User: What is the target, and where does the binder sit on it?

Reply: The target is a nuclear transport factor 2 family protein from Streptomyces inhibens. The binder, a nanobody, is modelled against a helix and the neighboring strands and loops. Every structure and every verdict on binding here comes from computation, not from experiment.

User: Here are the sequences, numbered sequentially along each chain rather than by an antibody scheme.

Target: MAVDIDQFVDRYIAVWNEPDPVARRRRIAEVWAADAVELTPEARYQGLEALEERVTSAHNQLVRDGGHLFRSAGDATAHHGAVSFTTHMIPAAGGAIAWTGRTFATLDEDRRIRYEYQFTVDLTKAPA

Starting nanobody: EVQLVESGGGLVQAGGSLRLSCVASGITSGTYFMAWYRQPPGNERDWVATIIRDYIRYADSVKGRFTVSRDNAKNTLYLQMNSLEPEDTATYYCWDFLRHIWGQGTLVTVSS

What does L98F do in the binder's CDR3?

Reply: Binder Leu98 only grazes target Glu42 and Trp99. The swap is computed to be strongly unfavorable, so the start remains the working design. No reliable pose emerges, and those faint contacts don't explain why.

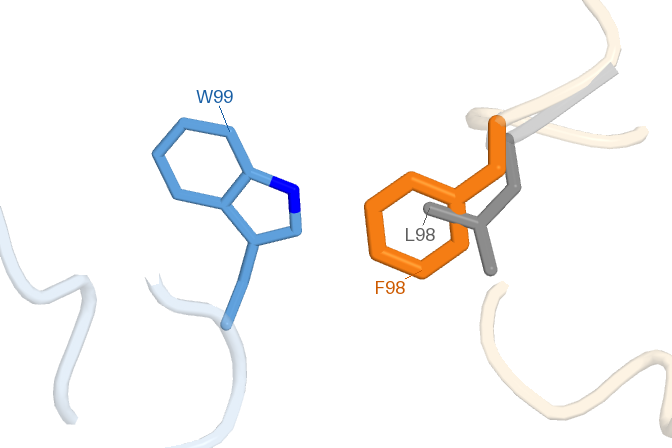
L98F laid onto the earlier pose near target Trp99, with the old side chain gray, the new one orange and the target blue. Dashes in these pictures mark polar contacts in a single prediction; the description keeps to bonds found in a majority of the models.

User: What about H100Q, also in CDR3?

Reply: Binder His100 rests against target Glu42. This variant is superior by the score and becomes the working design. Gln100 hydrogen-bonds to target Tyr45, though binder Phe97 loses touch with target Gln61. A flexible amide may find polar partners more easily than the ring does.

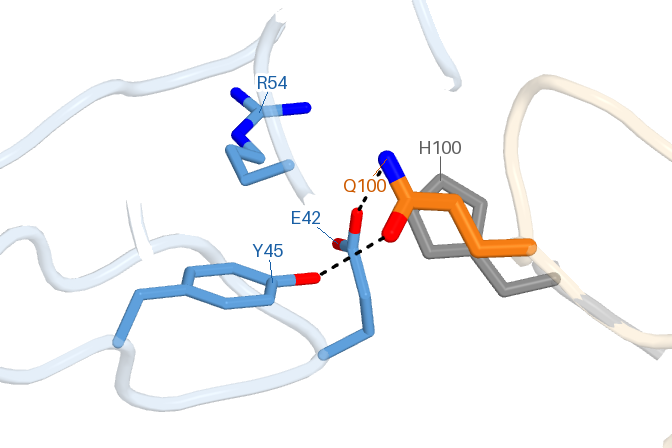
H100Q with target Glu42, Tyr45 and Arg54.

User: And R57V with L98I?

Reply: In CDR2, Arg57 hydrogen-bonds to the backbone of target Arg64 and Asp65, at the helix's end, while binder Leu98 brushes target Glu42, Trp99 and Thr120. The pair is far inferior by the score and is dropped. The complex has no dependable pose. Valine's side chain cannot make those bonds, a plausible cause, but neither swap is isolated.

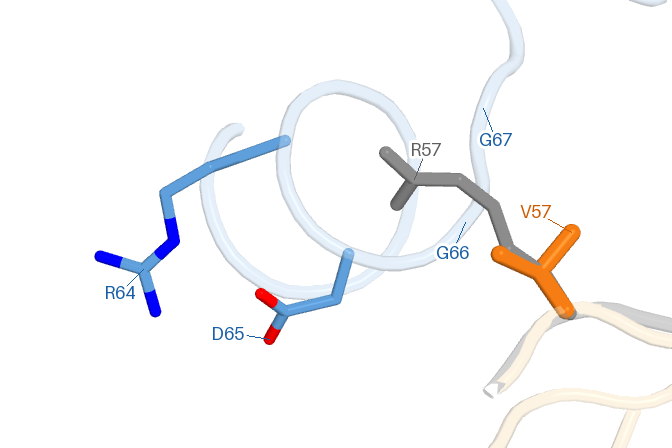
R57V laid onto the earlier pose beside target Arg64, Asp65, Gly66 and Gly67.

User: How do Y55H, F97I, L98F and R99K fare together?

Reply: Binder Tyr55 lies against target His68 and Pro91, and binder Phe97 against target Leu62 and Trp99. Binder Leu98 and Arg99 make only glancing contacts, both with target Glu42. The combination is computed to be favorable, and all four swaps carry forward.

His55 keeps the His68 contact and hydrogen-bonds to the backbone of target Gly66. Ile97 meets target Gln61 and Leu62, Phe98 covers Leu62 and Trp99, and Lys99 still skims Glu42. Binder Ile52 gains contact with Leu62 and Gly66, while binder Tyr37 loses a hydrogen bond to target Asp65. Since L98F alone is unfavorable, perhaps the smaller Ile97 makes room for the ring next door, though no single swap can take the credit.

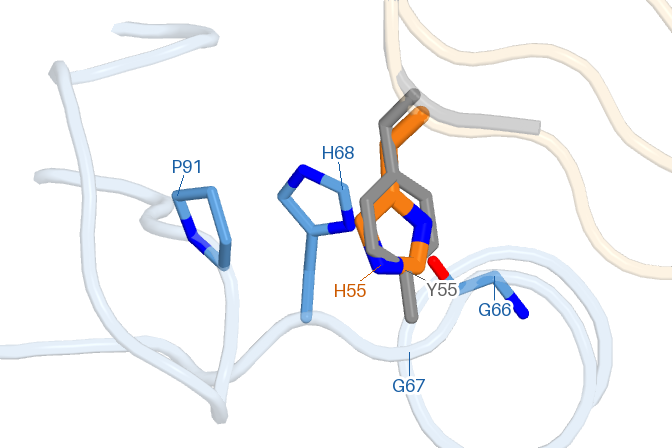
Y55H with target Gly66, Gly67, His68 and Pro91.

User: What happens with F33Q in CDR1?

Reply: Binder Phe33 sits on target Ala98 and Trp99, in a strand. By the score, the variant is far inferior to the working design, and it cannot be placed with confidence. A polar amide is probably a poor cover for this nonpolar patch, and Phe33 stays.

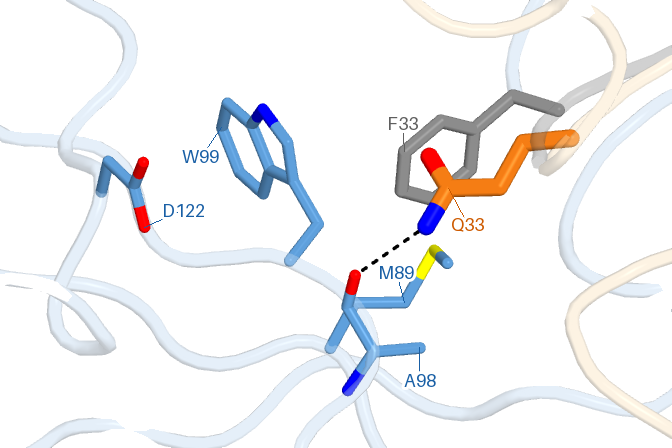
F33Q with target Met89, Ala98, Trp99 and Asp122.

User: Suppose the binder takes Y32Q, F33L, R53K and F98R.

Reply: Tyr32 has no stable contact, Phe33 and Phe98 share target Trp99, and Arg53 hydrogen-bonds to the backbone of target Ala98. This set is computed to be highly unfavorable and is discarded. No trustworthy pose results. Removing both rings and putting a charge by a nonpolar surface may be responsible, but the effects can't be separated.

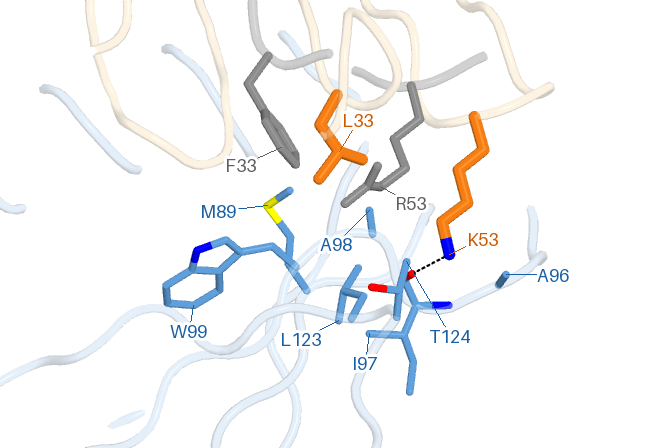
R53K and F33L with target residues including Met89, Ala98 and Trp99.

User: What does R57H do?

Reply: Binder Arg57 bonds to the backbone of target Arg64 and Asp65 and leans on Asp65 and Gly66. Histidine is much inferior by the score, so arginine stays. His57 keeps the Asp65 bond but not the one to Arg64, and binder Gln100 loses its bond to target Tyr45. Arginine's reach and multiple donors likely suit the carbonyls exposed at a helix end.

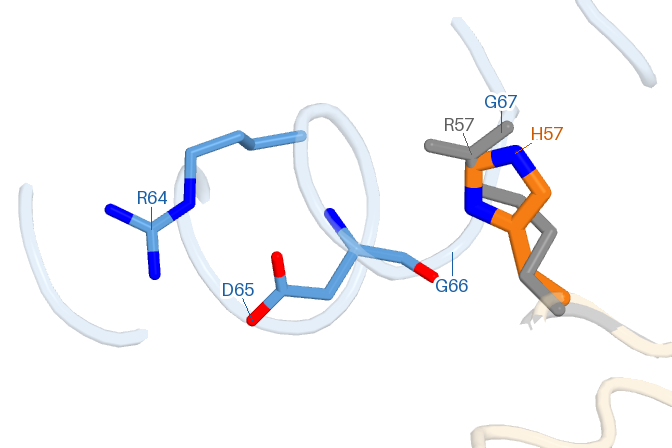
R57H with target Arg64, Asp65, Gly66 and Gly67.

User: And I97L in CDR3?

Reply: Binder Ile97 touches Gln61 and Leu62 on the target helix. The score is essentially unchanged, and the working design keeps isoleucine. Leu97 reaches the same residues, suggesting that either aliphatic shape fits, although binder Phe33 slips off target Trp99 and binder Ile52 off Leu62.

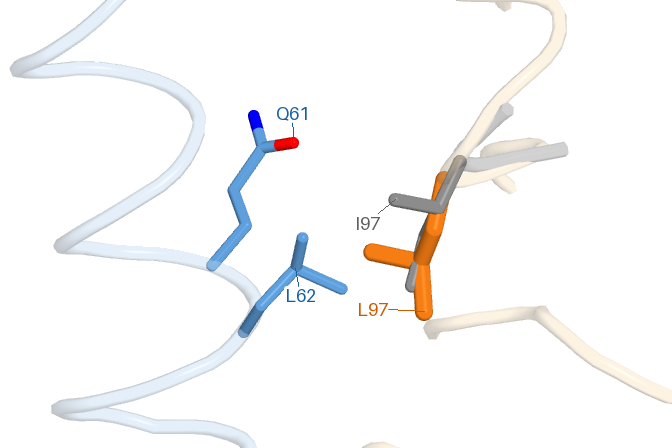
I97L with target Gln61 and Leu62.

User: What about the same swap in CDR2, I52L?

Reply: Binder Ile52 nestles among target Leu62, Gly66, His68 and Met89. Here the swap is computed to be strongly unfavorable, and it isn't kept. The nanobody shifts on the target, leaving Leu52 without a steady partner. Altered branching may disturb the fit in this particular design, but the contacts don't explain so large an effect.

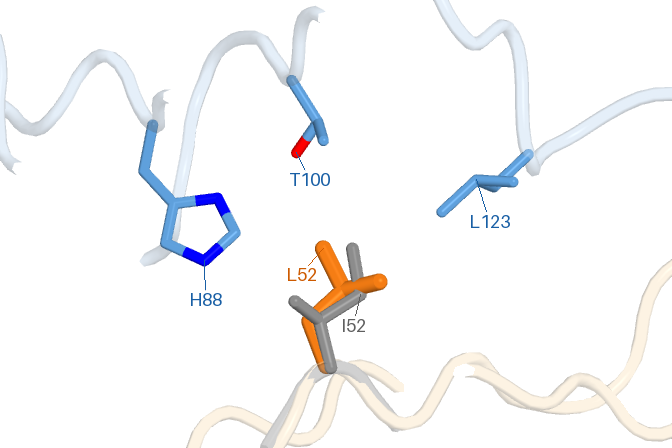
I52L, with the old binder laid onto the new pose, near target His88, Thr100 and Leu123.

User: How does K99Q compare?

Reply: Binder Lys99 just brushes target Glu42. The variant is inferior by the score, so lysine remains. Gln99 brushes it too, but binder Phe98 loses target Leu62 and binder Gln100 loses its Tyr45 bond. A positive charge near the glutamate may help even without close contact.

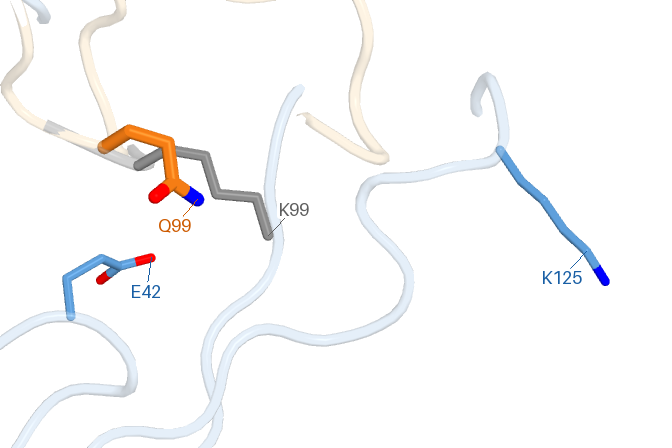
K99Q with target Glu42 and Lys125.

User: What about Y58F with W95L?

Reply: Tyr58 in CDR2 makes no lasting contact, and Trp95 in CDR3 hydrogen-bonds to target Gln61. The pair is computed to be favorable and joins the working design.

Phe58 still has no steady partner, while Leu95 rests against Gln61. Binder Gln100 now bonds to Gln61, and framework Tyr37 to target Asp65, though binder Ile52, Arg57 and Ile97 lose their packing against target Leu62, Asp65 and Gln61, respectively. The smaller leucine may let nearby polar groups settle into place, but Y58F could also contribute.

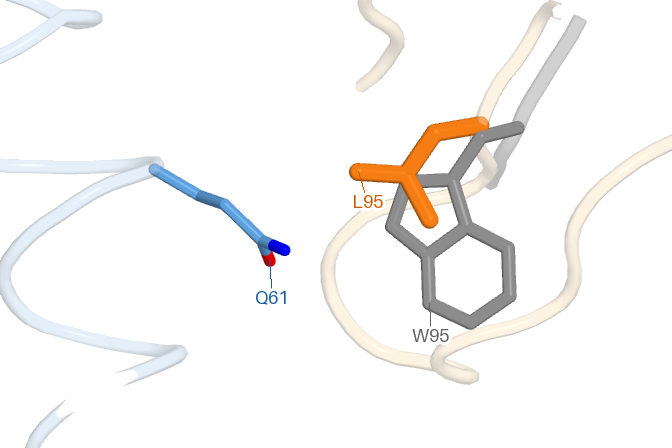
W95L with target Gln61.

User: And R57W?

Reply: Binder Arg57 still holds the backbone of target Arg64 and Asp65, lying along Gly66 and Gly67. By the score, tryptophan is far inferior, and it is set aside. It lies on target Gly66 and His68 without those bonds. Binder Phe33 and Arg53 also lose their packing against target Ala98, and binder His55 against His68. Bulk apparently cannot replace arginine's hydrogen bonding.

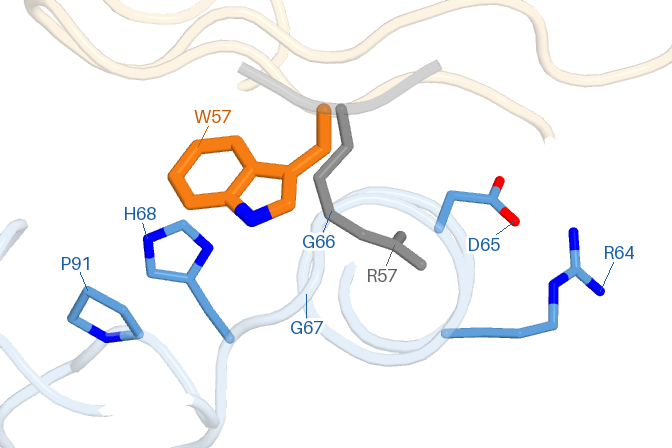
R57W with target Arg64 through His68, and Pro91.

User: What if I52L comes with R53W?

Reply: Binder Ile52 now contacts target His68 and Met89, and binder Arg53 lies on target Ala98 and bonds to its backbone. This variant is computed to be unfavorable and isn't carried forward. Leu52 touches target Leu62 instead, and Trp53 turns to target Asp122, Leu123 and Thr124. Other contacts rearrange, with binder Phe33 leaving Ala98. The lost backbone bond may matter, though either swap could carry the cost.

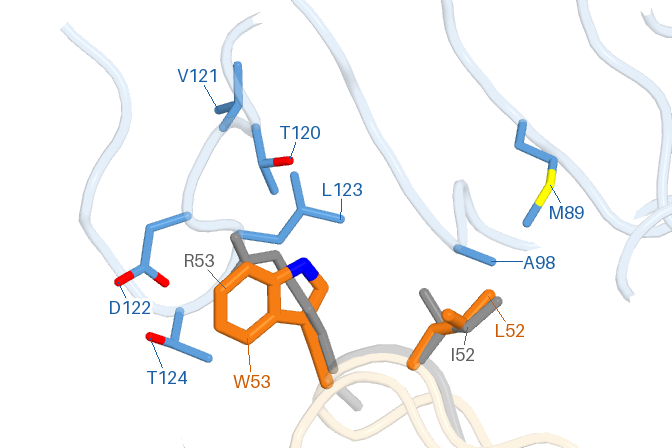
R53W and I52L, with the old binder laid onto the new pose, near target residues including Met89, Ala98, Asp122, Leu123 and Thr124.

User: What does R53Y do alone?

Reply: It replaces the same arginine, the partner of target Ala98. The result is far inferior by the score, leaving the working design as it is. Tyr53 settles on target Leu123 and Thr124, while binder Phe33 loses Ala98 and binder Arg57 loses its bond to target Arg64. Both aromatic replacements give up the Ala98 backbone bond, which suggests that their new packing doesn't repay it.

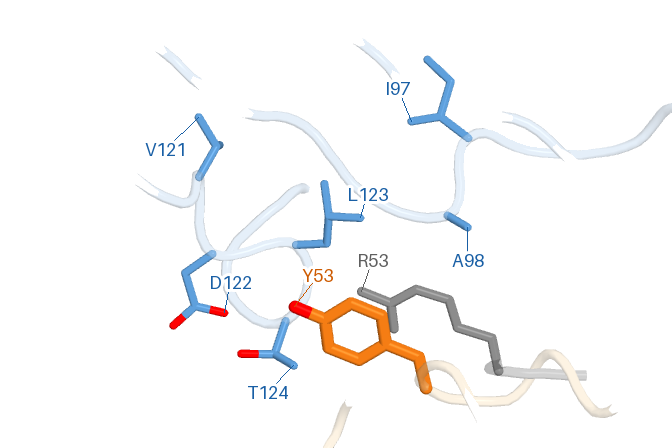
R53Y with target Ile97, Ala98 and Val121 through Thr124.

User: How about F98S?

Reply: Binder Phe98 spans target Leu62 and Trp99. Serine is computed to be very unfavorable, so phenylalanine stays. The prediction settles on no convincing pose, probably because a small polar side chain leaves that hydrophobic surface uncovered.

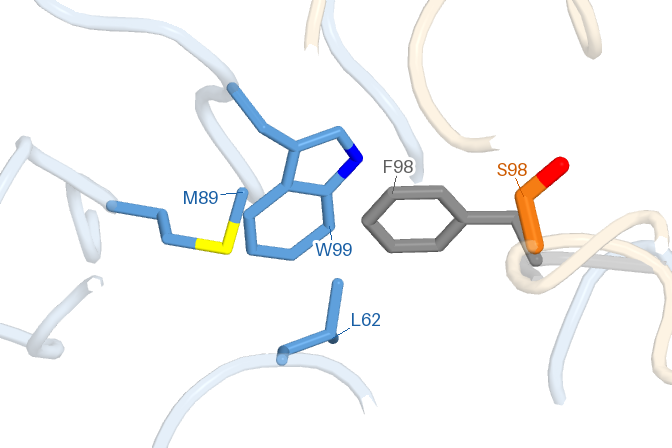
F98S laid onto the earlier pose beside target Leu62, Met89 and Trp99.

User: And I52L alone on the current working design?

Reply: Binder Ile52 sits against target His68 and Met89. This time the score is about level, and isoleucine is retained. Leu52 contacts target Leu62, Gly66 and His68. The same swap is strongly unfavorable before Y58F and W95L, so its effect seems to depend on the surrounding design or the predicted pose.

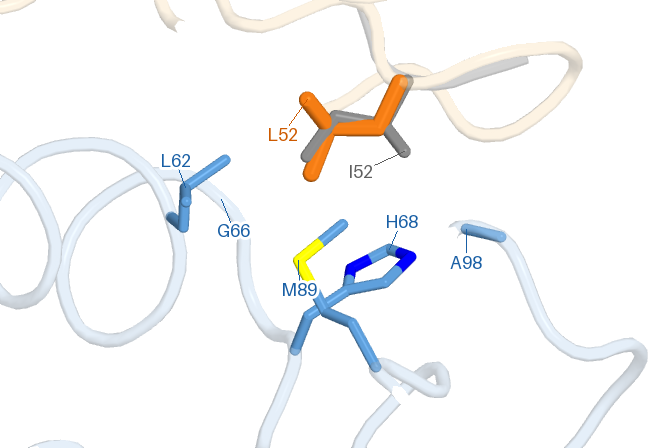
I52L with target Leu62, Gly66, His68, Met89 and Ala98.

User: Which design comes out best overall?

Reply: It is the one carrying Y55H, Y58F, W95L, F97I, L98F, R99K and H100Q. It is far superior to the start by the score, and its interface is predicted with confidence.

Final nanobody: EVQLVESGGGLVQAGGSLRLSCVASGITSGTYFMAWYRQPPGNERDWVATIIRDHIRFADSVKGRFTVSRDNAKNTLYLQMNSLEPEDTATYYCLDIFKQIWGQGTLVTVSS

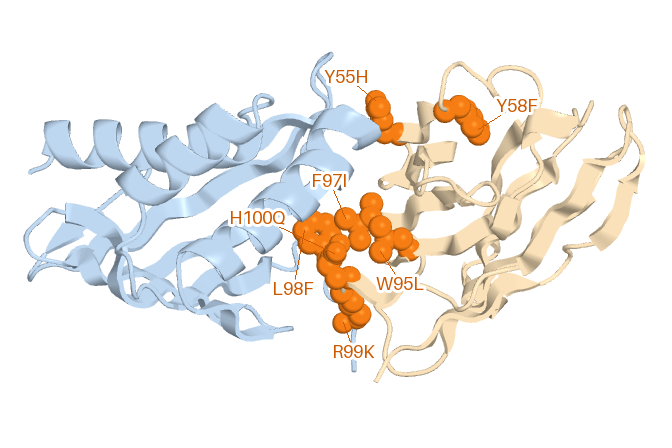
The whole final complex, with the target pale blue, the binder pale orange and side chains that differ from the start as orange spheres.

User: So what does this target want from a binder?

Reply: The predictions favor a nonpolar center flanked by hydrogen bonds to the target backbone. In the center, binder Phe33 and Phe98 cover target Ala98, Trp99 and Leu62, with Phe98 favorable only in the company of other swaps. Binder position 97 takes isoleucine or leucine against Leu62, while isoleucine is the steadier choice at 52, against target His68 and Met89.

On the flanks, they favor arginine at binder positions 53 and 57, the first reaching the backbone of target Ala98 and the second that of Arg64 and Asp65. In support, binder Leu95 and Gln100 meet target Gln61, binder His55 lies on target His68 and Pro91, and binder Lys99 keeps a positive charge by target Glu42. Framework Tyr37, Trp47 and Thr50 line target Asp65 and Gly66.

The predictions argue against polar replacements for Phe33 or Phe98, rings in place of either arginine, and removing the charge at 99. They also favor judging each swap in its current surroundings, since even a conservative one can fare differently as the design changes.